The binder covers a patch of a Bacteroidales nucleotidyltransferase where a helix bearing leucines and glycines lies beside a loop and a strand, with charged residues around the edges. All the structures and effects described here are computational predictions of the binding interface, not measurements.

Target sequence: MDRYQIIRIIHDYMSRKPVLKAWIFGSFARGEEKAQSDIDILFVPDFEHGSFTLLTHGGMYEDLKQLLGREVDLVVDGSLRPYAQESVERDKILVYERAS

The starting design is a 94-residue minibinder: SELRREYERRFEGLIEELKKVLDKDDPGFDEFIIILDGSVKVLLRNPSLPFDEDIILDYLRRKGIRAKDEEALREVARRLAELAREVEEERARQ

Folding the sequences together gives this model.
């Protein structure tokens, strides 16, 4: 599975979930990943209508792990520790944004 | 880390208790257990929303997953929520 296929899978998946925006970051975003490297994903949940809960988050983690065939780091936007925030903002690449 | 592995073991124990108080023959049971395990994993690895007793109970009701013992279900759900808060509090101290 190549990089473009992985990004397309993430895009299409996020479009079916209570998500407003999603990015990749880390080594995968920089093109430095190894074949089985974790895929780092940052996203903005849609909290409207009560559609996003911690069970939604866990279900998305399991779904993406299965779809991508590798471990994922699935992070809610705004939850990053301060020391990680600057590097993630620098490296992140938008892969999904909901049409208004 | 050693602390994360300790929490993993404690969550695994509570999930096993939860399985005993649910009807494993309900159609959504297997999916719920998979989702719950994933929720624990995201909580332990990254900042996340804590487990909430009501979130667990509302999910089970919406999916029609019945409890064999409603009081026991509430107790295990409460203990899961408490453990999740403990993890978040420990994370905040670091």
């Amino acid at each position: 599975m190549d990089r473009y296929q992985i990004i397309r899978i993430i895009h299409d998946y996020m479009s079916r979930k209570p998500v407003l925006k999603a990015w990749i970051f880390g080594s995968f975003a920089r093109g430095e990943e190894k074949a089985q490297s974790d895929i780092d994903i940052l996203f903005v949940p849609d909290f409207e209508h009560g559609s996003f809960t911690l069970l939604t988050h866990g279900g998305m983690y399991e779904d993406l792990k299965q779809l991508l065939g590798r471990e994922v780091d699935l992070v809610v936007d705004g939850s990053l520790r301060p020391y990680a925030q600057e590097s993630v903002e620098r490296d992140k690449i938008l892969v999904y944004e909901r049409a208004s | 880390s050693e602390l994360r592995r300790e929490y993993e073991r404690r969550f695994e124990g509570l999930i096993e208790e939860l399985k005993k108080v649910l009807d494993k023959d309900d159609p959504g049971f297997d999916e719920f257990i998979i989702i719950l395990d994933g929720s624990v994993k995201v909580l332990l690895r990254n900042p996340s929303l804590p487990f909430d007793e009501d979130i667990i109970l509302d999910y089970l009701r919406r999916k029609g997953i019945r409890a064999k013992d409603e009081e026991a279900l509430r107790e295990v759900a409460r203990r899961l929520a408490e453990l999740a808060r403990e993890v978040e509090e420990e994370r905040a101290r670091q």

Each round makes substitutions in the reference, the best design so far. Residues belong to the binder unless marked as the target's.

## Round 1: P47V

P47 sits in the loop between helices 2 and 3, resting against target S79. Can valine take its place?

Prediction: Binding is expected to suffer badly. The model finds no reliable pose, perhaps because this version of the loop depends on proline's rigidity. The starting design remains the reference.

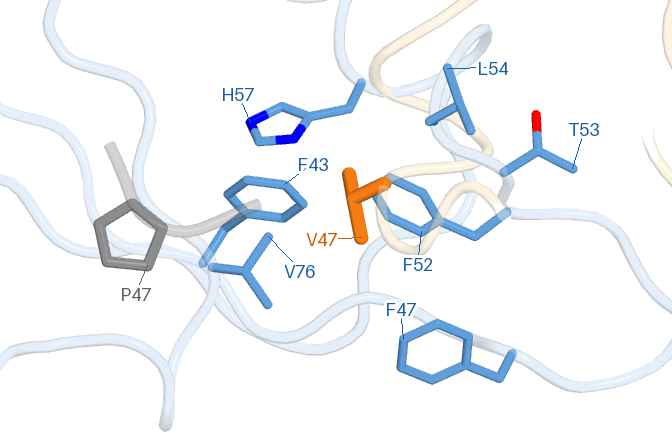
P47V overlaid on the earlier pose near target F47, H57 and V76, with the old side chain gray, the new one orange and target residues blue. Each close-up shows one of several predicted models, with close polar atoms joined by dashes; the text counts only contacts that most of the models share.

## Round 2: Y59I

Y59, on helix 3, lies against target L55. Would isoleucine serve as well?

Prediction: The substitution is predicted to weaken binding greatly, leaving no dependable pose. A shorter, branched side chain may be unable to cover the leucine as the ring does.

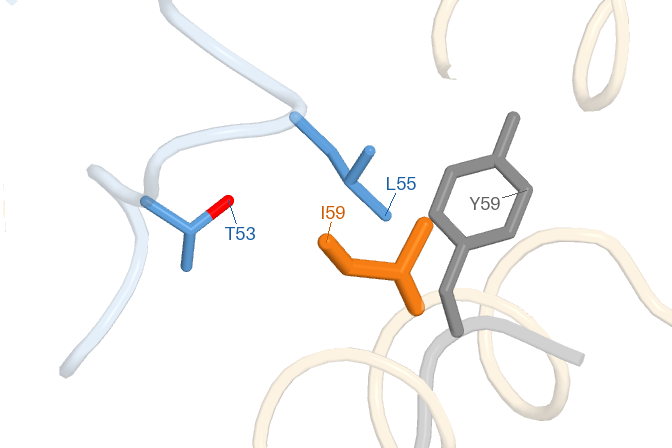
Y59I with target T53 and L55.

## Round 3: F32E

F32, on helix 2, has no lasting contact with the target. What happens if it becomes a charged glutamate?

Prediction: This is expected to hurt severely, and the docking becomes uncertain. Interface contacts offer no explanation, though the phenylalanine may support the binder's own fold.

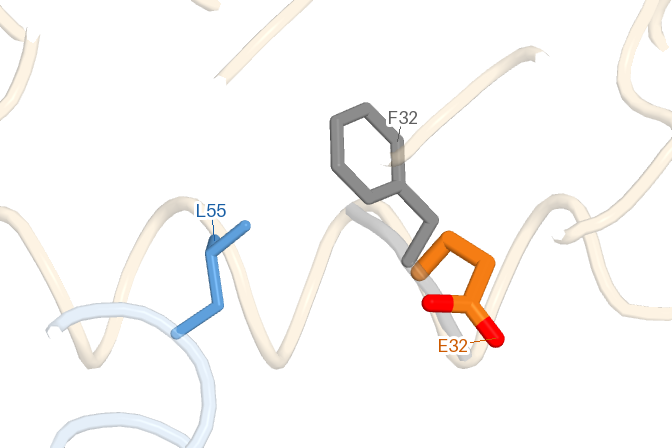
F32E near target L55.

## Round 4: F32W, G38Y, R45S and D52E

On helix 2, the backbone of G38 hydrogen-bonds to target E62. F32, R45 and the loop residue D52 make no consistent contact. How do these substitutions fare together?

Prediction: They are predicted to weaken binding, and no trustworthy pose emerges. Tyrosine could crowd the target helix where glycine fitted closely, but its effect cannot be separated from the others.

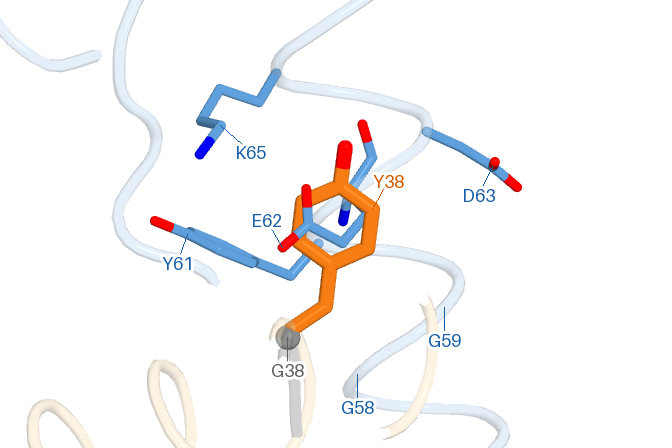
G38Y overlaid on the earlier pose beside target G58, G59, Y61 and E62.

## Round 5: N46M

The loop residue N46 only brushes target L74 and V75. Does methionine suit these nonpolar neighbours?

Prediction: Much weaker binding is expected, with no reliable placement on the target. Asparagine's short polar side chain may help shape the turn in a way methionine cannot.

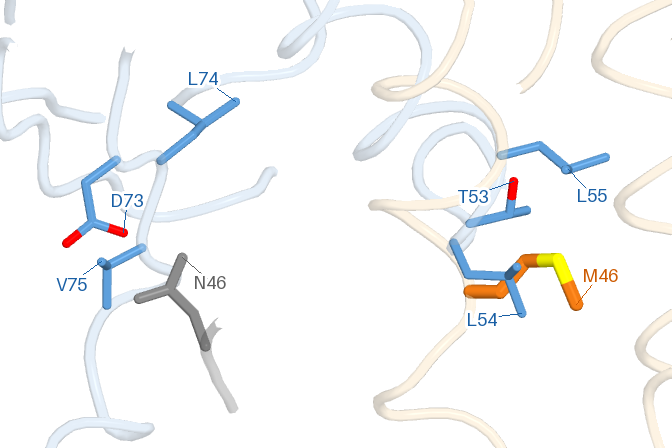
N46M overlaid on the earlier pose near target D73, L74 and V75.

## Round 6: V21A, F29Y, D37K and P47V

V21 on helix 1 and F29 on helix 2 make no stable target contact. D37, on helix 2, sits near the equally negative target E62, and P47 touches target S79. What does this combination do?

Prediction: It is predicted to strengthen binding greatly and becomes the reference. V47 now nestles against target H57 and V76, while A21, Y29 and K37 form no lasting contacts. Removing the repulsion with target E62 plausibly contributes, although no substitution can be credited individually. P47V was expected to hurt on its own, so its effect evidently depends on its companions.

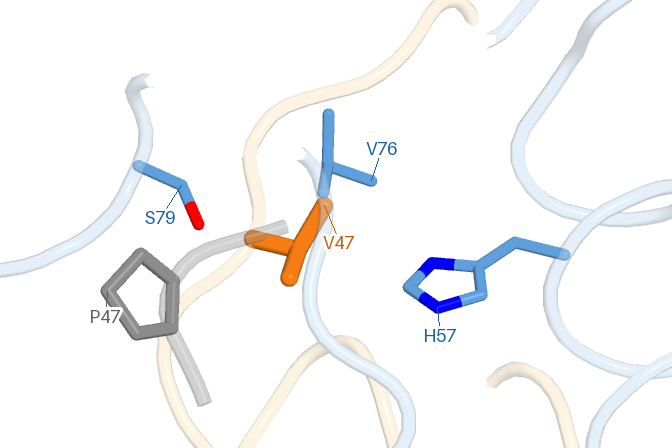
P47V with target H57, V76 and S79.

## Round 7: A92E

A92, near the end of helix 4, has no regular contact with the target. Does a glutamate here matter?

Prediction: It is expected to hurt a great deal. E92 makes no steady contact either, yet V47 loses touch with target H57. The contacts do not reveal how the effect travels that far.

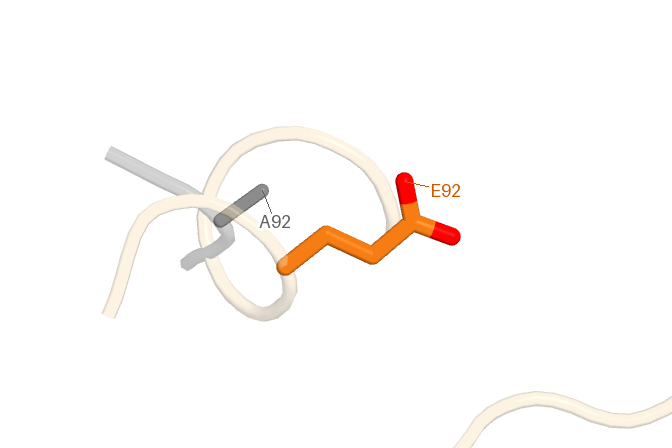
A92E, with no target residue close enough to be drawn.

## Round 8: K24P

K24 lies in the loop between helices 1 and 2, clear of the target. What follows from stiffening it with proline?

Prediction: Binding is expected to stay about the same, and the reference is kept. P24 remains off the interface, but other contacts shift. I35 reaches target G58, and V42 trades target Y61 for L54. K41 leaves target Y61 and the like-charged K65, while E31 approaches the like-charged target D63. These gains and losses may cancel.

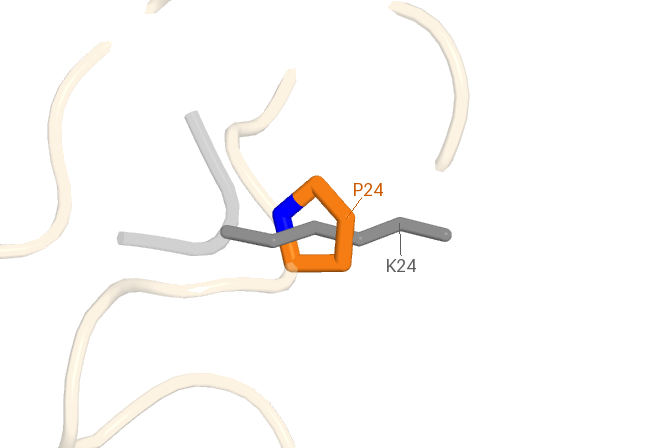
K24P, with no target residue near enough to appear.

## Round 9: I34F, K41Q, I56L and Y59R

On helix 2, I34 leans on target E62, and K41 lies against target Y61, near the positive K65. On helix 3, Y59 covers target L55, which I56 only grazes. How does the interface respond?

Prediction: A large loss of binding is predicted, with no convincing pose. Replacing Y59 is a plausible cause, given round 2 and arginine's charge beside a leucine, but the other substitutions may share the blame.

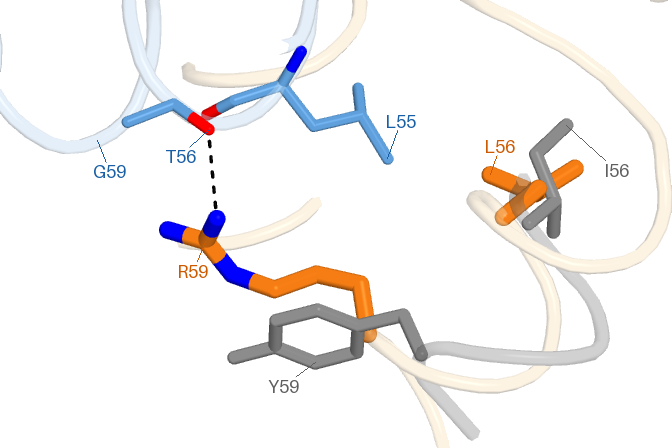
Y59R and I56L near target L55, T56 and G59.

## Round 10: K41M, L43M, P50R and F51M

K41 touches target Y61 near K65, and L43, also on helix 2, meets target L54. In the loop, P50 rests on target T53 and forms a backbone-to-backbone hydrogen bond with target L54, while F51 spans target L54 and L55. What is the net effect?

Prediction: Little change in binding is expected, so the reference stands. M41 keeps target Y61 without the charge repulsion, and M43 and M51 both hold target L54. R50 merely skims that leucine, and M51 gives up target L55. Flexible, nonpolar methionine seems an adequate stand-in, with relief at position 41 perhaps offsetting losses in the loop.

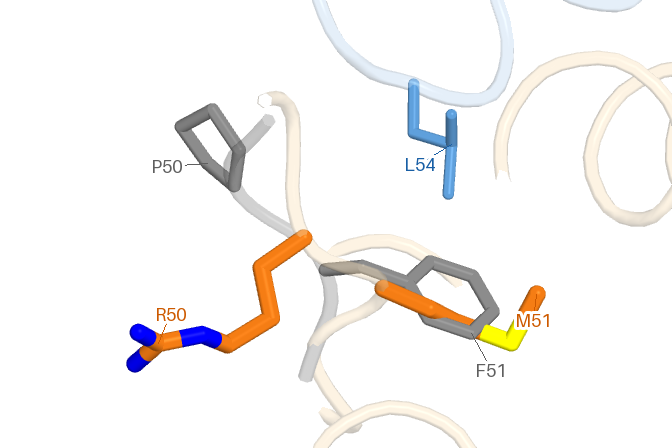
P50R and F51M beside target L54, with the old binder overlaid on the new pose.

## Round 11: F51Y, I55P, I56F and R91E

F51 touches both target leucines, L54 and L55. On helix 3, I55 sits against target T53 and L55, and I56 grazes the latter. R91, on helix 4, brushes target R81. Where do these substitutions lead?

Prediction: Together they are expected to hurt considerably. F56 gains packing on target L55 and E91 makes a backbone hydrogen bond with target R81, but Y51 keeps only target L54 and P55 scarcely reaches target L55. V47 also loses target H57, and L49 loses target T53 and L54. Proline may distort helix 3 and the adjoining loop, though it is not tested alone.

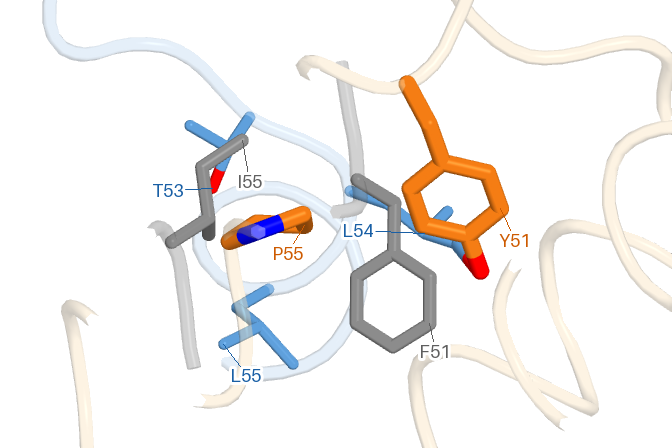
F51Y and I55P with target T53, L54 and L55.

## Round 12: L49F

The loop residue L49 is surrounded by target F47, F52, T53, L54 and H57. Would an aromatic ring fit this spot?

Prediction: The ring is predicted to weaken binding. F49 keeps the other contacts but loses target H57, and P50 slips off target T53. The extra bulk probably displaces the loop.

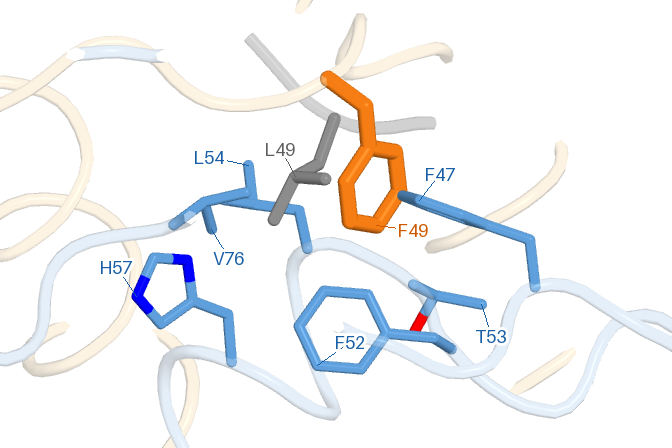
L49F among target F47, F52, T53, L54 and H57.

## Round 13: I35L, S39E, R45M and L49F

Along helix 2, I35 lies on target L55 and G59, S39 touches target L54 and hydrogen-bonds to its backbone, and R45 now forms a salt bridge with target E71. L49 occupies the spot just described. What comes of replacing them all?

Prediction: Binding is expected to fall sharply, and the pose becomes unreliable. Methionine cannot form the salt bridge, and glutamate is a poor substitute for a small hydroxyl against the target backbone. Either could add to the cost predicted for L49F alone.

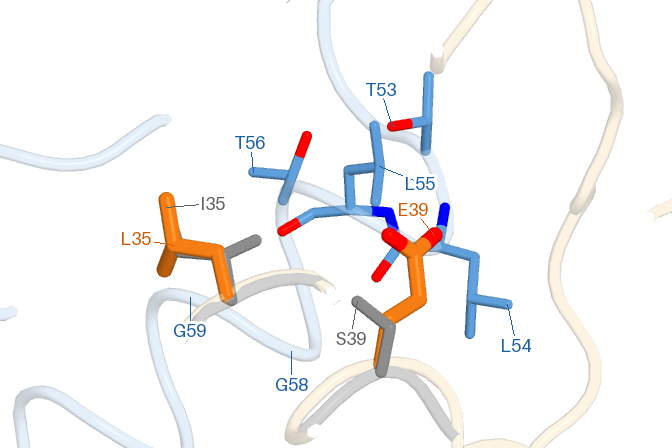
I35L and S39E overlaid on the earlier pose near target L54, L55, G58 and G59.

## Round 14: L49G

L49 still contacts target F47, F52, T53, L54 and H57. What happens when its side chain is removed?

Prediction: This is expected to help greatly, and the variant becomes the reference. G49 only skims target F47, F52, T53 and L54, but its neighbour S48 now packs against target H57 and hydrogen-bonds to it. V47 leaves that histidine and touches target S79, while P50 releases target T53. Glycine's small size and backbone freedom probably let the loop settle into a better fit.

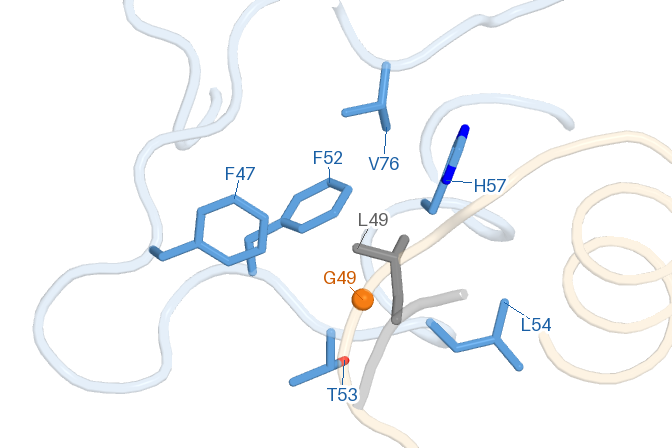
L49G among target F47, F52, T53, L54 and H57.

## Round 15: G49V

G49 makes only light contact with target F47, F52, T53 and L54. How does a compact nonpolar side chain compare?

Prediction: Valine is predicted to weaken binding. It packs against target F52 and L54, while V47 gains target V76 and P50 gains target F47. However, S48 loses both its packing and its hydrogen bond with target H57, suggesting that the loop's shape matters more than the added nonpolar contact.

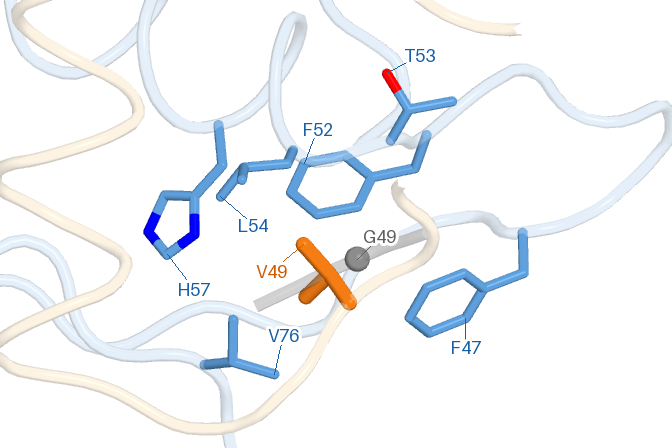
G49V near target F52, L54 and H57.

## Round 16: I35Q, L43F, V47L and I56Q

I35 covers target L55 and G59, L43 meets target L54, V47 touches target S79, and I56 grazes target L55. Can these positions take glutamines and larger nonpolar groups?

Prediction: The set is expected to hurt badly, leaving no credible pose. Polar amides probably suit the surface around target L55 poorly, though crowding at positions 43 and 47 could also contribute.

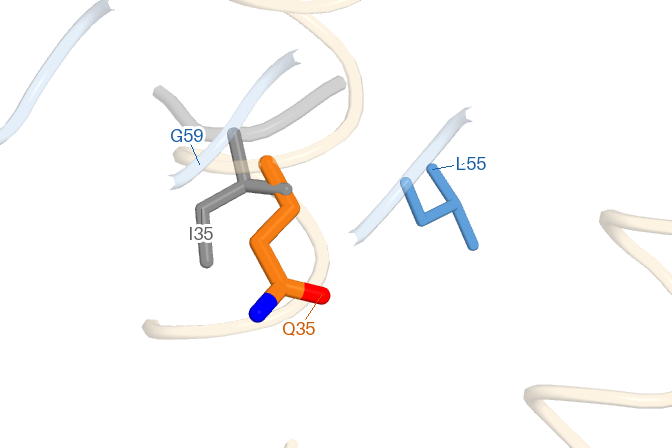
I35Q with target L55 and G59.

## Round 17: R45I

In the reference, R45 forms salt bridges with target E71 and D73. What does isoleucine do here?

Prediction: Far weaker binding is predicted. I45 hardly reaches target D73, S48 loses its packing on target H57, and K41 moves away from target K65. This acidic edge appears to need a long, positive partner.

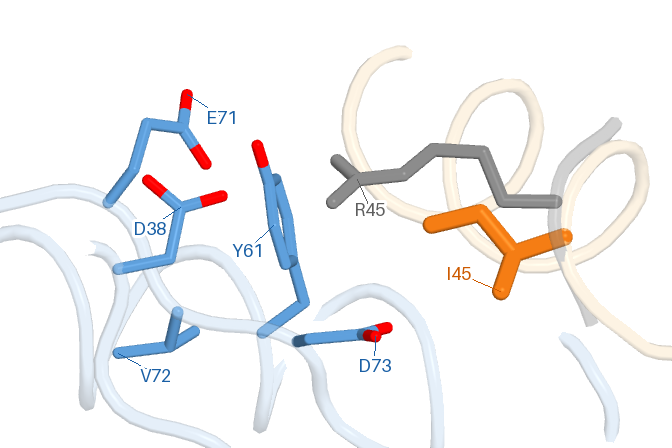
R45I near target E71, V72 and D73.

## Round 18: R45H, N46K, S48G and G49H

R45 pairs with target E71 and D73, and N46 now hydrogen-bonds to target D73. S48 packs on and hydrogen-bonds to target H57, while G49 skims the nearby surface. Can other residues take over these roles?

Prediction: The exchange is expected to hurt substantially. K46 forms a salt bridge with target D73, and H49 touches target F52, T53, L54 and H57, hydrogen-bonding to the last. V42 also gains target L54, but H45 and G48 make no lasting contact. The new interactions seem not to repay the loss of the arginine, the serine and glycine's flexibility.

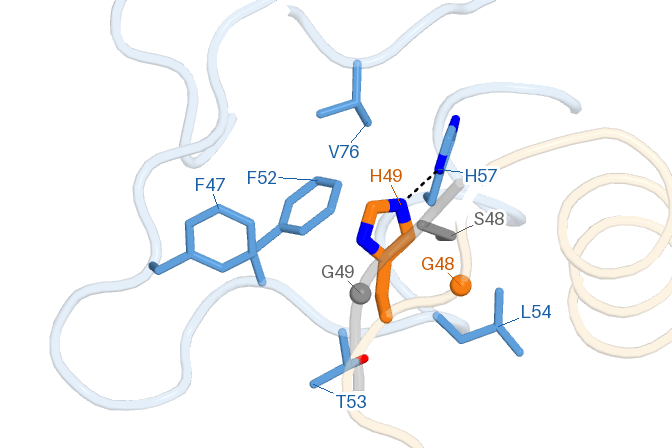
G49H and S48G near target F52, T53, L54 and H57.

## Round 19: I55S

I55, on helix 3, rests against target T53 and L55. Would a small polar residue work beside the threonine?

Prediction: Serine is predicted to weaken binding greatly. It retains only a faint touch on target L55, and S48 loses its packing on target H57. Isoleucine's nonpolar bulk probably both covers the leucine and steadies the loop.

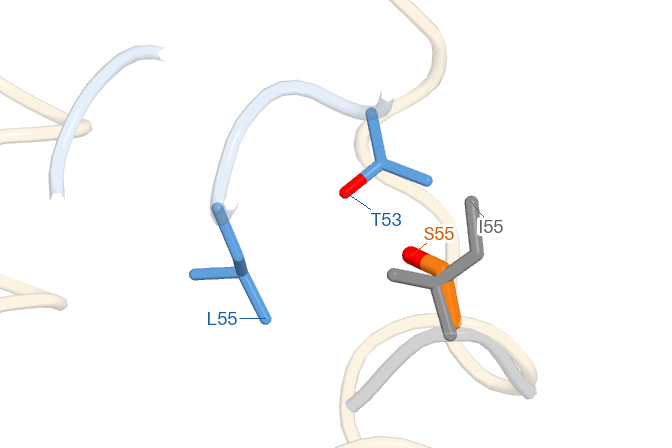
I55S with target T53 and L55.

## What the target wants

The best design comes from round 14 and carries V21A, F29Y, D37K, P47V and L49G. It has a confidently modelled interface and is predicted to bind far more strongly than the starting design.

Final sequence: SELRREYERRFEGLIEELKKALDKDDPGYDEFIIILKGSVKVLLRNVSGPFDEDIILDYLRRKGIRAKDEEALREVARRLAELAREVEEERARQ

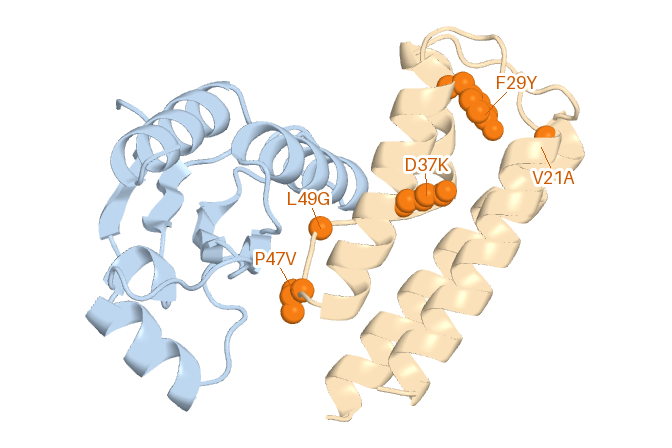
The final complex, with the target pale blue, the binder pale orange and side chains that differ from the start as orange spheres.

The predictions favor nonpolar cover over target L54 and L55, supplied by I35, L43, F51, I55 and Y59. Single substitutions support a bulky nonpolar residue at 55 and the aromatic ring at 59, while methionine appears tolerable at 43 and 51 in combination. S39 and P50 add hydrogen bonds to the backbone of target L54, and I34, K41 and V42 lie along target E62, Y61 and H57.

At the polar edge, the predictions favor arginine at 45 for target E71 and D73, with asparagine at 46. They favor glycine at 49, apparently so that S48 can reach target H57. Avoiding negative charge at 37, near target E62, may also help, although that change and valine at 47 succeed only as part of a group.

The models argue against bulk at 49, a small polar residue at 55, losing the charge at 45, and glutamate at 32 or 92, even though those last positions make no steady contact with the target.